The surface we are looking at belongs to bacterial large ribosomal subunit protein uL18. It is a stretch of strands and flanking loops, where hydrophobic side chains lie among charged ones. A helical minibinder of 74 residues covered it, mainly with its first and third helices.

Here is the target: MSARVGKKAAGREAQRKKRHRRIRNRVQGTGERPRLVVFRSLKYIEGQVIDDDAGRTIVGLATRGSALAGFTPEGANPGVARAREAGRRLAERAVEAGVTKVVFDRAGYQYHGQVQAFAEGAREGGLQF

And here is the starting binder: EEEDEEEEEERREFAAHRLKYNLRHFARLKGYNEKITKEEEAEIEEYVKKPGAGDTEAIIEQLNKFYESLMRRQ

Predicted structure:
């Protein structure tokens, strides 16, 4: 355990810690198996499909904007429903661009809630990871 | 403070975070210096002020420009 974790209960460094062994994130996307990275804010979630070897983002999609036009979330948690649909539509875009296999990069966010829903949607939309 | 200013600040921070995360990650994988330079930081701060900067397509375009610049500098 590093000094960052030893600071504590505060949990901030712990969350990064988490993470934070700095080198914890070595997920590498290639042209054959790009990196699916997810980002989440209070209101939005976004996924990007990136070929790290080429330094090129192939496709991306977020719950903000017109990408979910025509989708009406139902159920008790609309944010989770939107995240799942966004993941599904991102995967469809990736498949249209010739991508079927990805490596998932949760970018330091916990794997639950909207992040988990996004990943599940992406699998439903045809991405393997 | 106004709700619009707070929401705008969140939008700028989210856009900046997405750019910096991927830049650091790319540099890490290539063995480059992972530290965001002062020039890159300033470019990011100016970029996120633009209307539409947080849109995914805009982020992708800007990120690809940064990738090209970073590769050229190394």
């Amino acid at each position: 355990m590093s000094a960052r974790v030893g600071k504590k209960a505060a949990g901030r460094e712990a969350q990064r810690k988490k993470r934070h062994r700095r080198i914890r994130n070595r997920v590498q996307g290639t042209g054959e198996r790009p990196r699916l990275v997810v980002f989440r804010s209070l209101k939005y979630i976004e996924g990007q499909v990136i070929d790290d070897d080429a330094g090129r983002t192939i496709v991306g999609l977020a719950t903000r904007g017109s990408a979910l036009a025509g989708f009406t979330p139902e159920g008790a948690n609309p944010g989770v429903a939107r995240a799942r649909e966004a993941g599904r539509r991102l995967a469809e875009r990736a498949v249209e661009a010739g991508v079927t296999k990805v490596v998932f990069d949760r970018a330091g966010y916990q794997y639950h809630g909207q992040v988990q829903a996004f990943a599940e949607g992406a699998r439903e939309g045809g991405l393997q990871f | 403070e106004e709700e619009d200013e707070e929401e705008e600040e969140e939008r700028r921070e989210f856009a900046a975070h997405r750019l910096k995360y991927n830049l650091r990650h790319f540099a890490r994988l290539k063995g480059y210096n992972e530290k965001i330079t002062k020039e890159e930081e300033a470019e990011i701060e100016e970029y996120v002020k633009k209307p539409g900067a947080g849109d995914t397509e805009a982020i992708i375009e800007q990120l690809n420009k940064f990738y090209e610049s970073l590769m050229r500098r190394q």

Nothing here was measured: the structures were predicted, and each change was judged by the predicting model's score for the interface. In each round, a script made substitutions in the parent, the best design up to that point.

## Round 1: Y32R, K35L, L63K

Binder L63, on helix 3, only grazed target Q48 and T57, while loop residues Y32 and K35 had no stable contact. The three substitutions were predicted to improve binding, and this variant became the parent. K63 packed against target I50 and hydrogen-bonded to T57 and the G55 backbone. Lysine's long hydrocarbon stem and polar tip plausibly suited this mixed patch, though it was not tested alone.

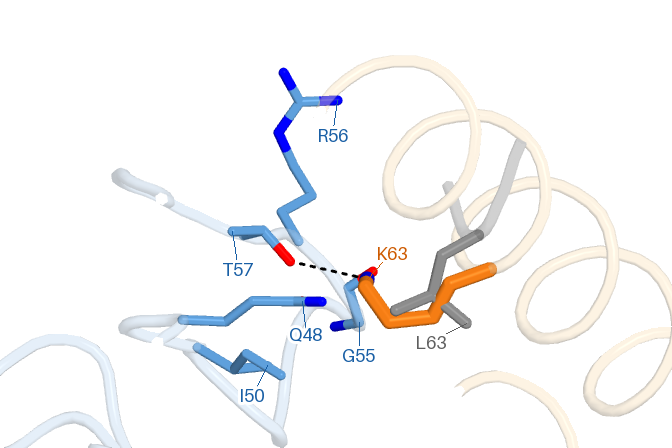
L63K near target I50, G55 and T57, with the old side chain gray, the new one orange and target residues blue. These views use one predicted model apiece and draw its polar contacts as dashes; a bond that most other predictions lack is treated as absent in the text.

## Round 2: D4S, F66L

Neither binder D4, in a loop, nor F66, on helix 3, held a contact with the target. The pair was computed to be favorable and was carried forward into the parent. The new residues made no lasting contact either, so the contacts leave this gain unexplained.

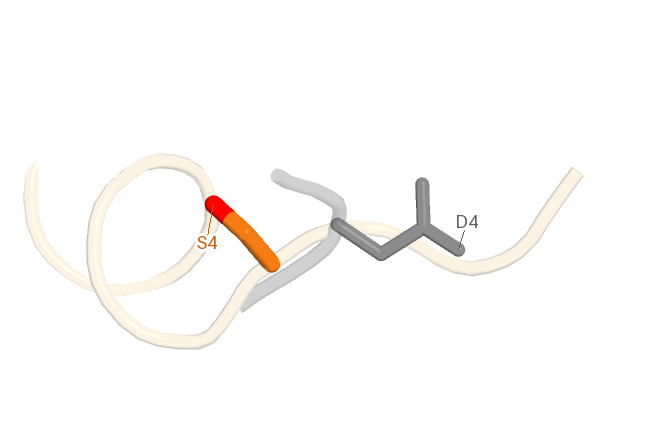
D4S, with the old binder laid onto the new pose and no target residue close enough to draw.

## Round 3: F26W, E40I

On helix 1, binder F26 rested against target I50, D52 and G55; E40, on helix 2, had no partner. This variant was far inferior by the score. W26 merely brushed D52 and G55, binder K63 lost its packing on I50, and binder H25 lost hydrogen bonds to target R35 and D52. Perhaps the larger ring disturbed its neighbors.

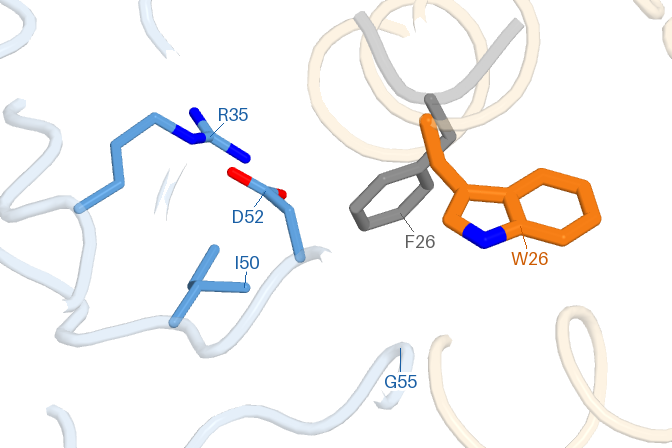
F26W beside target R35, I50, D52 and G55.

## Round 4: F26W, E41V, E61A

Here the same phenylalanine was replaced along with two noncontacting glutamates, on helices 2 and 3. The combination was predicted to weaken binding greatly. This time W26 kept the packing and added a hydrogen bond to target D52, but the binder lost its H17 bond to target Y109 and its D55 salt bridge to target R64. Good local contacts can hide costs elsewhere.

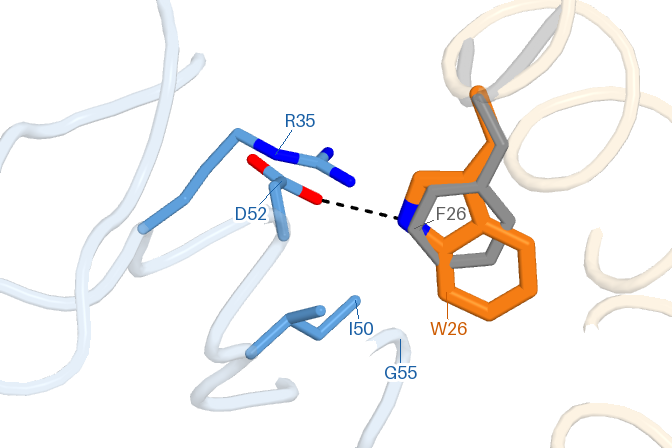
F26W near target I50, D52 and G55, with the old binder laid onto the new pose.

## Round 5: F26W, Y67V

Binder Y67, on helix 3, hydrogen-bonded to the target's D53 backbone and lay against A54 and G55, next to the patch under binder F26. Replacing both rings was computed to be unfavorable. V67 reached only G55, and W26 made just glancing contacts. Valine lacks tyrosine's reach and hydroxyl, which may have contributed.

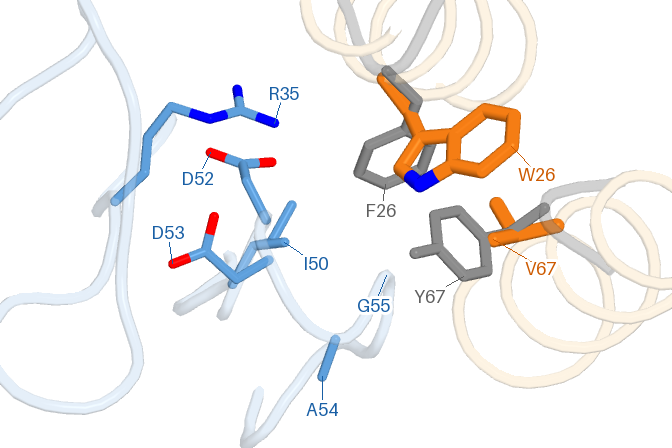
F26W and Y67V with target I50, D52, D53, A54 and G55.

## Round 6: R18D, N22M, D55Y

On helix 1, binder R18 lay on target F39 and formed a salt bridge with E46, while binder N22 hydrogen-bonded to target R35. The binder's loop residue D55 paired with target R64. The substitutions were predicted to be strongly deleterious. The binder adopted a different pose, with D18 pairing with target R24 and R35, Y55 bonding to E46, and M22 hardly engaged. The charge reversal may have favored this move toward the arginines.

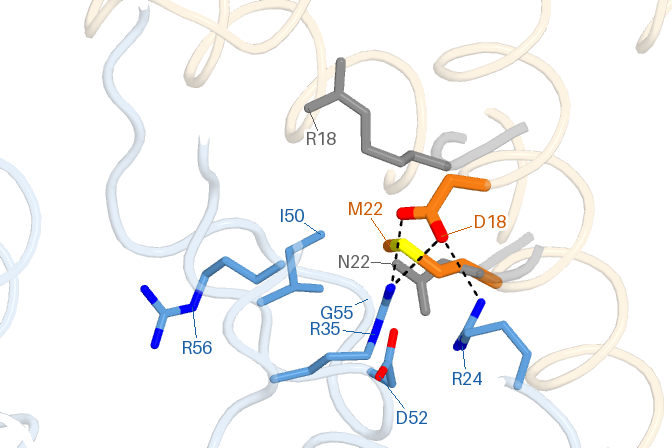
N22M and R18D near target R24, R35, I50 and D52, with the old binder laid onto the new pose.

## Round 7: E10Q, F26W, I60L

Binder E10, on helix 1, skimmed target L42, and binder I60, on helix 3, packed against target Q48 and T57. Changing them together with F26 was predicted to impair binding severely. W26 kept the phenylalanine's contacts and bonded to D52, but L60 lost Q48, and Q10 held no contact. Leucine's different branching may have fitted the strands less well.

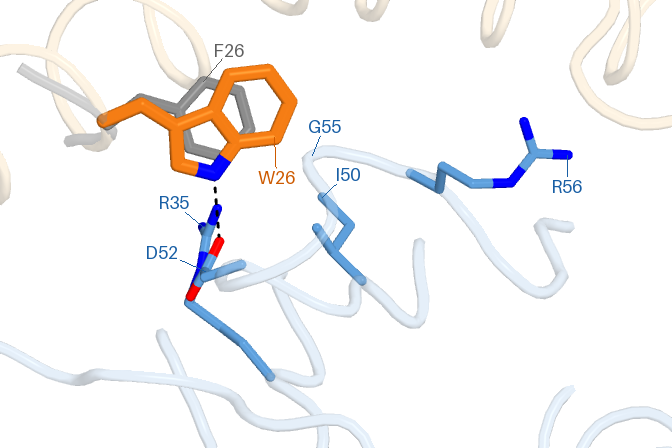
F26W among target I50, D52, G55 and R56.

## Round 8: R18K, H25N

Binder H25, on helix 1, hydrogen-bonded to target R35, D52 and the V27 backbone, and binder R18 engaged target F39 and E46. By the score, the variant was far inferior. The model could not place it reliably, so we have no new contacts to read. Both replacements were polar, but they may have lacked the geometry these bonds required.

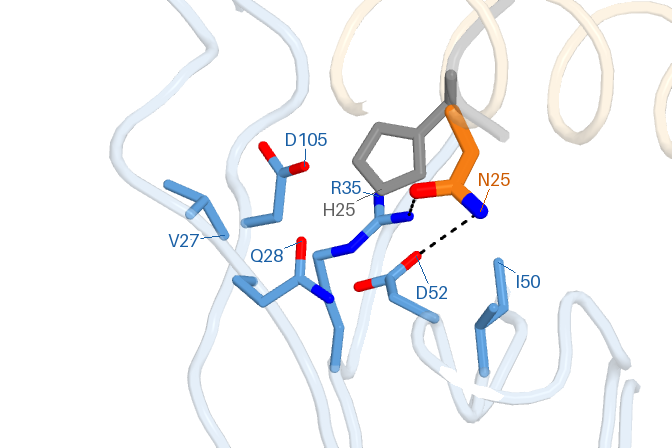
H25N with target V27, Q28, R35 and D52.

## Round 9: Y21V, N64R

Binder Y21, on helix 1, sat among target V37, F39 and A107 and hydrogen-bonded to D105. Binder N64, on helix 3, lightly touched target G55 through T57. A large weakening of binding was predicted, and no dependable pose emerged. Valine probably could not fill the ring's place, although the arginine may also have mattered.

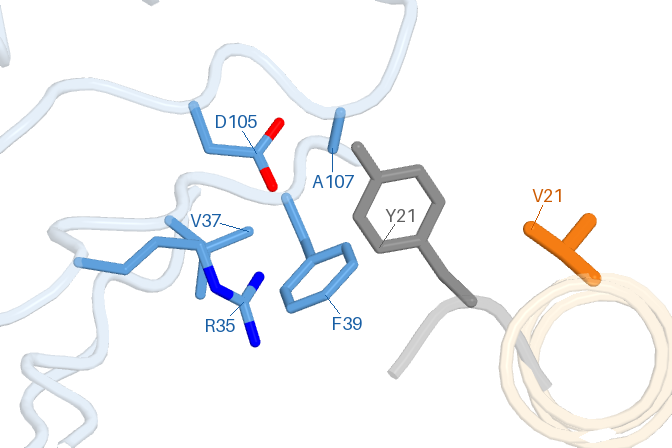
Y21V, laid onto the parent's pose, near target V37, F39, D105 and A107.

## Round 10: I59V, M71K

Both positions lay on helix 3, where I59 just reached target Q48 and M71 had no regular partner. The pair was computed to be highly unfavorable. Their own contacts were unchanged, yet binder H25, F26 and K63 each lost an interaction. Poorer packing within the binder is one possibility, but the contacts do not settle the cause.

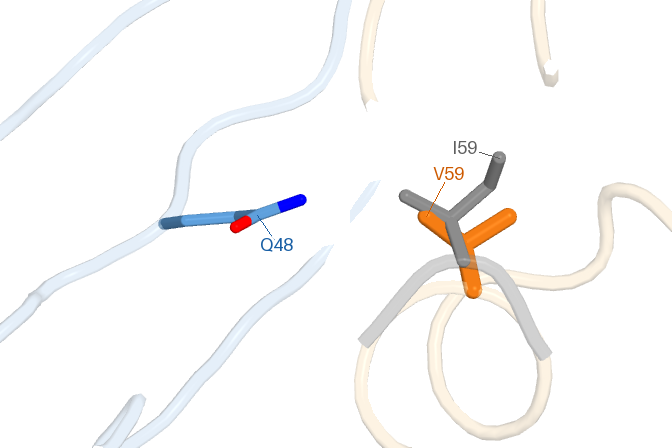
I59V beside target Q48.

## Round 11: F14Y, D55L, I60S

Binder F14, on helix 1, covered target F39, R40 and S41. Binder D55 paired with target R64, and I60 lay on target Q48 and T57. These substitutions were predicted to impair binding greatly. Y14 added backbone hydrogen bonds, but L55 could only pack against R64, and S60 scarcely reached T57. The lost charge and bulk probably outweighed any gain.

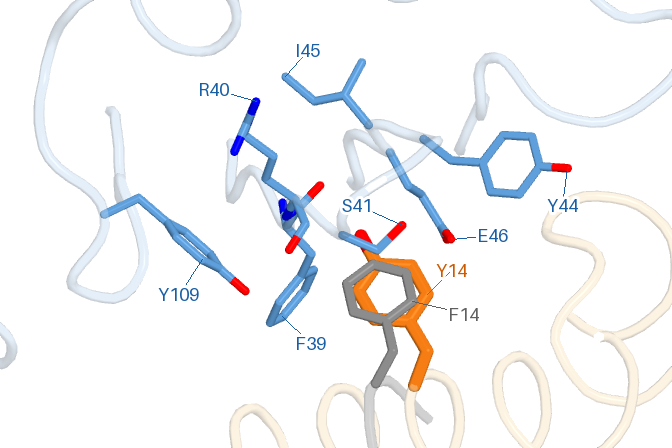
F14Y with target F39, R40 and S41.

## Round 12: F26W, E61A

This repeated round 4 without E41V, so only F26, over target I50, D52 and G55, had contacts at stake. The result was far inferior to the parent by the score. W26 hydrogen-bonded to D52, but neither it nor binder K63 packed against I50, suggesting that a polar bond was poor compensation for hydrophobic cover.

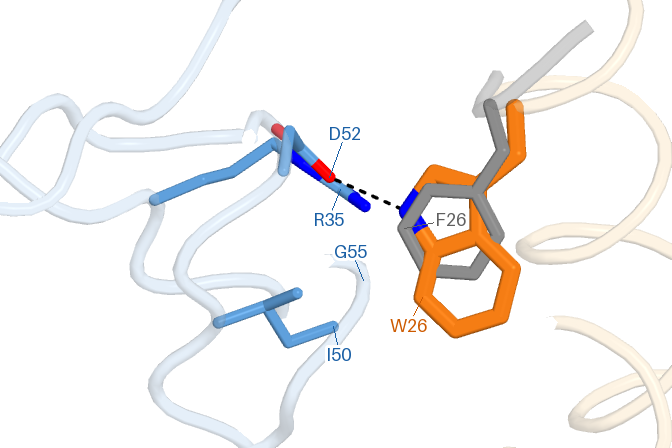
F26W near target R35, I50, D52 and G55.

## Round 13: H25I, K63H

Recall that binder H25 bonded to target V27, R35 and D52, while binder K63 engaged target I50, G55 and T57. Replacing both was predicted to be highly deleterious. I25 retained only packing against R35, and H63 made just a faint contact with T57. Isoleucine's side chain cannot hydrogen-bond, and histidine presumably lacked lysine's reach.

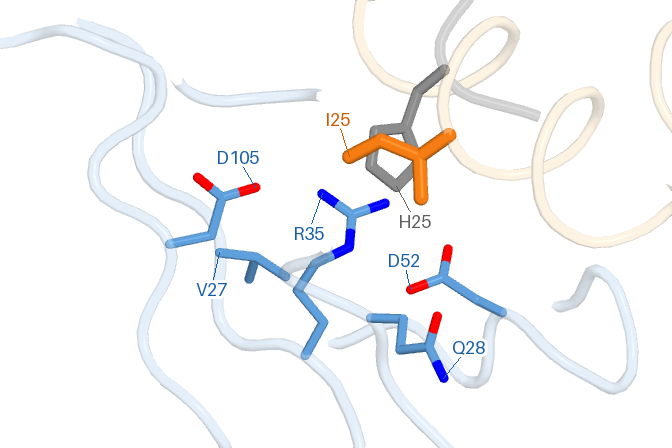
H25I among target V27, R35 and D52.

## Round 14: F26W, K49R

Now the ring over target I50 changed along with binder K49, a helix 2 residue without steady contacts. Binding was predicted to weaken. R49 found no partner, W26 bonded to target D52, and both W26 and binder K63 lost their packing on I50. Again, the ring's fit seemed the likelier cause.

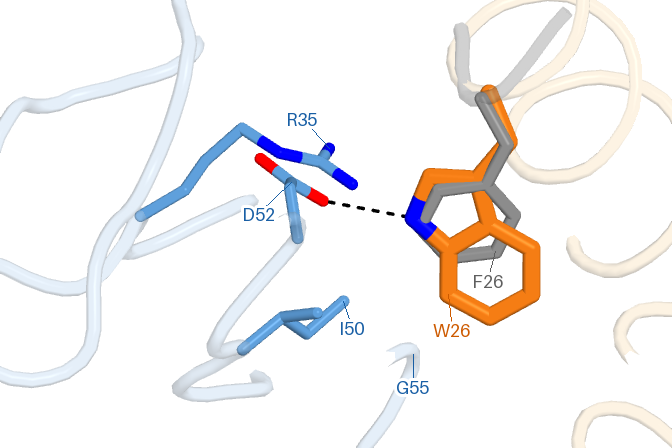
F26W alongside target I50, D52 and G55.

## Round 15: E13R, F26W

Binder E13 shared helix 1 with F26 but, unlike that ring, had no persistent target contact. The double substitution was computed to be very unfavorable. R13 gained nothing, W26 held only target D52, and binder K63 lost its grip on target I50 and G55, possibly through crowding.

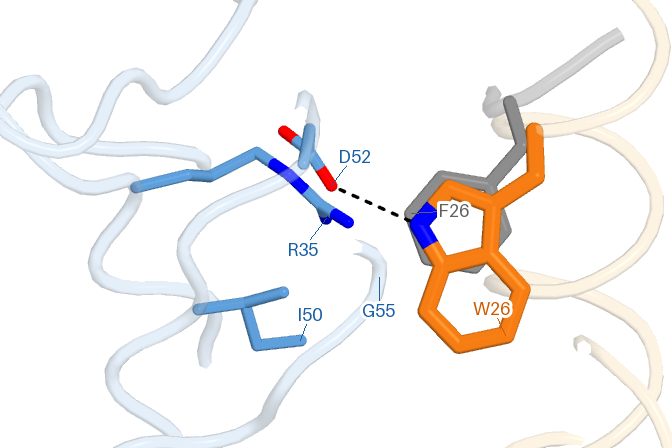
F26W with target R35, I50, D52 and G55.

## Round 16: N22E, Y67R

Binder N22 hydrogen-bonded to target R35, and binder Y67 engaged target D53, A54 and G55. The score ranked this variant as far inferior. E22 formed a salt bridge with R35 but also approached target D52 and D105, whose like charges may have offset it. Meanwhile, binder H25 lost its bonds to R35 and D52, and R67 kept only G55.

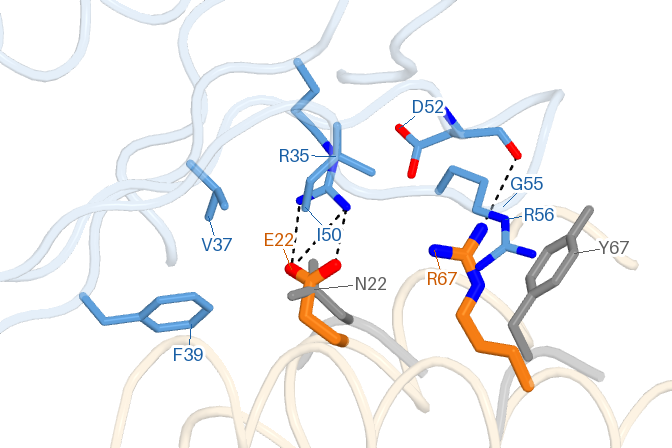
N22E and Y67R near target R35, F39, D52 and G55.

## Round 17: R18A, F26K, Y67E

In the parent, R18 paired with target E46, while the rings of F26 and Y67 both met target G55. Together, the substitutions were predicted to weaken binding sharply. The pose shifted: A18 kept only target F39, K26 bonded to the D52 backbone, and E67 bonded to T57. Those bonds apparently could not replace a salt bridge and aromatic packing.

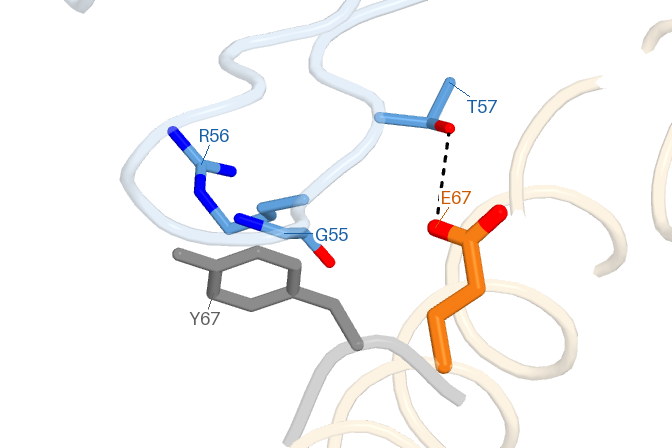
Y67E near target G55, R56 and T57, with the old binder laid onto the new pose.

## Round 18: Y21N, I60Q

Binder Y21 packed among target V37, F39, D105 and A107, and binder I60 against target Q48 and T57. Putting amides at both positions was predicted to be severely deleterious. The model found no trustworthy placement, plausibly because both helices had given up hydrophobic surface facing the target.

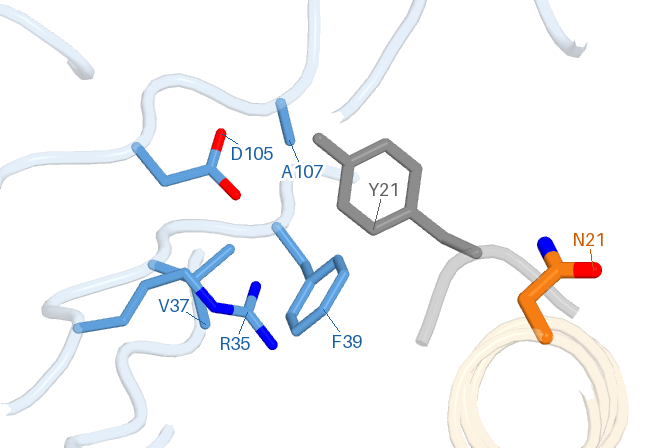
Y21N with target V37, F39, D105 and A107.

## What this target wants

The best design overall came from round 2. It carried D4S, Y32R, K35L, L63K and F66L, and was far superior to the start by the score.

Here is its sequence: EEESEEEEEERREFAAHRLKYNLRHFARLKGRNELITKEEEAEIEEYVKKPGAGDTEAIIEQKNKLYESLMRRQ

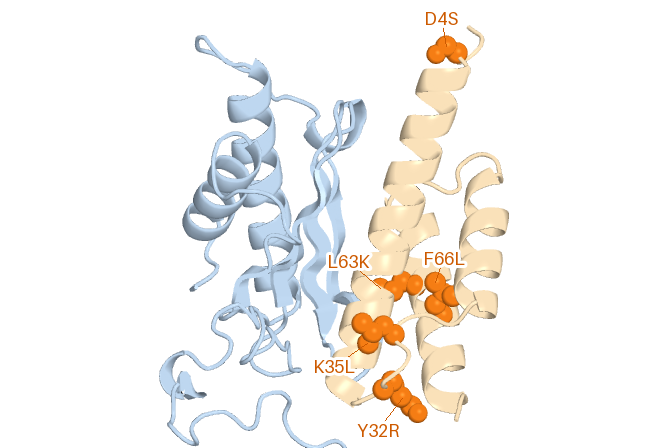
The final complex, with the target pale blue, the binder pale orange and side chains that differ from the start as orange spheres.

So what should we take away? Substitutions always came in groups, so lessons about single positions are inferences. On binder helix 1, the predictions favored aromatic F14 and Y21 around target F39, with the tyrosine also bonding to target D105. They favored R18 opposite target E46, neutral N22 beside target R35, and H25 linking target V27, R35 and D52. At binder position 26 they preferred phenylalanine: every variant with tryptophan was inferior, even when its local packing survived.

On helix 3, the predictions favored hydrophobic I60 over target Q48 and T57, long K63 across target I50, and Y67 against the target's D53 to G55 turn. Just before that helix, they favored acidic D55 facing target R64.

They argued against shrinking these side chains, placing an acid near target D52 and D105, and trading close packing for an extra hydrogen bond.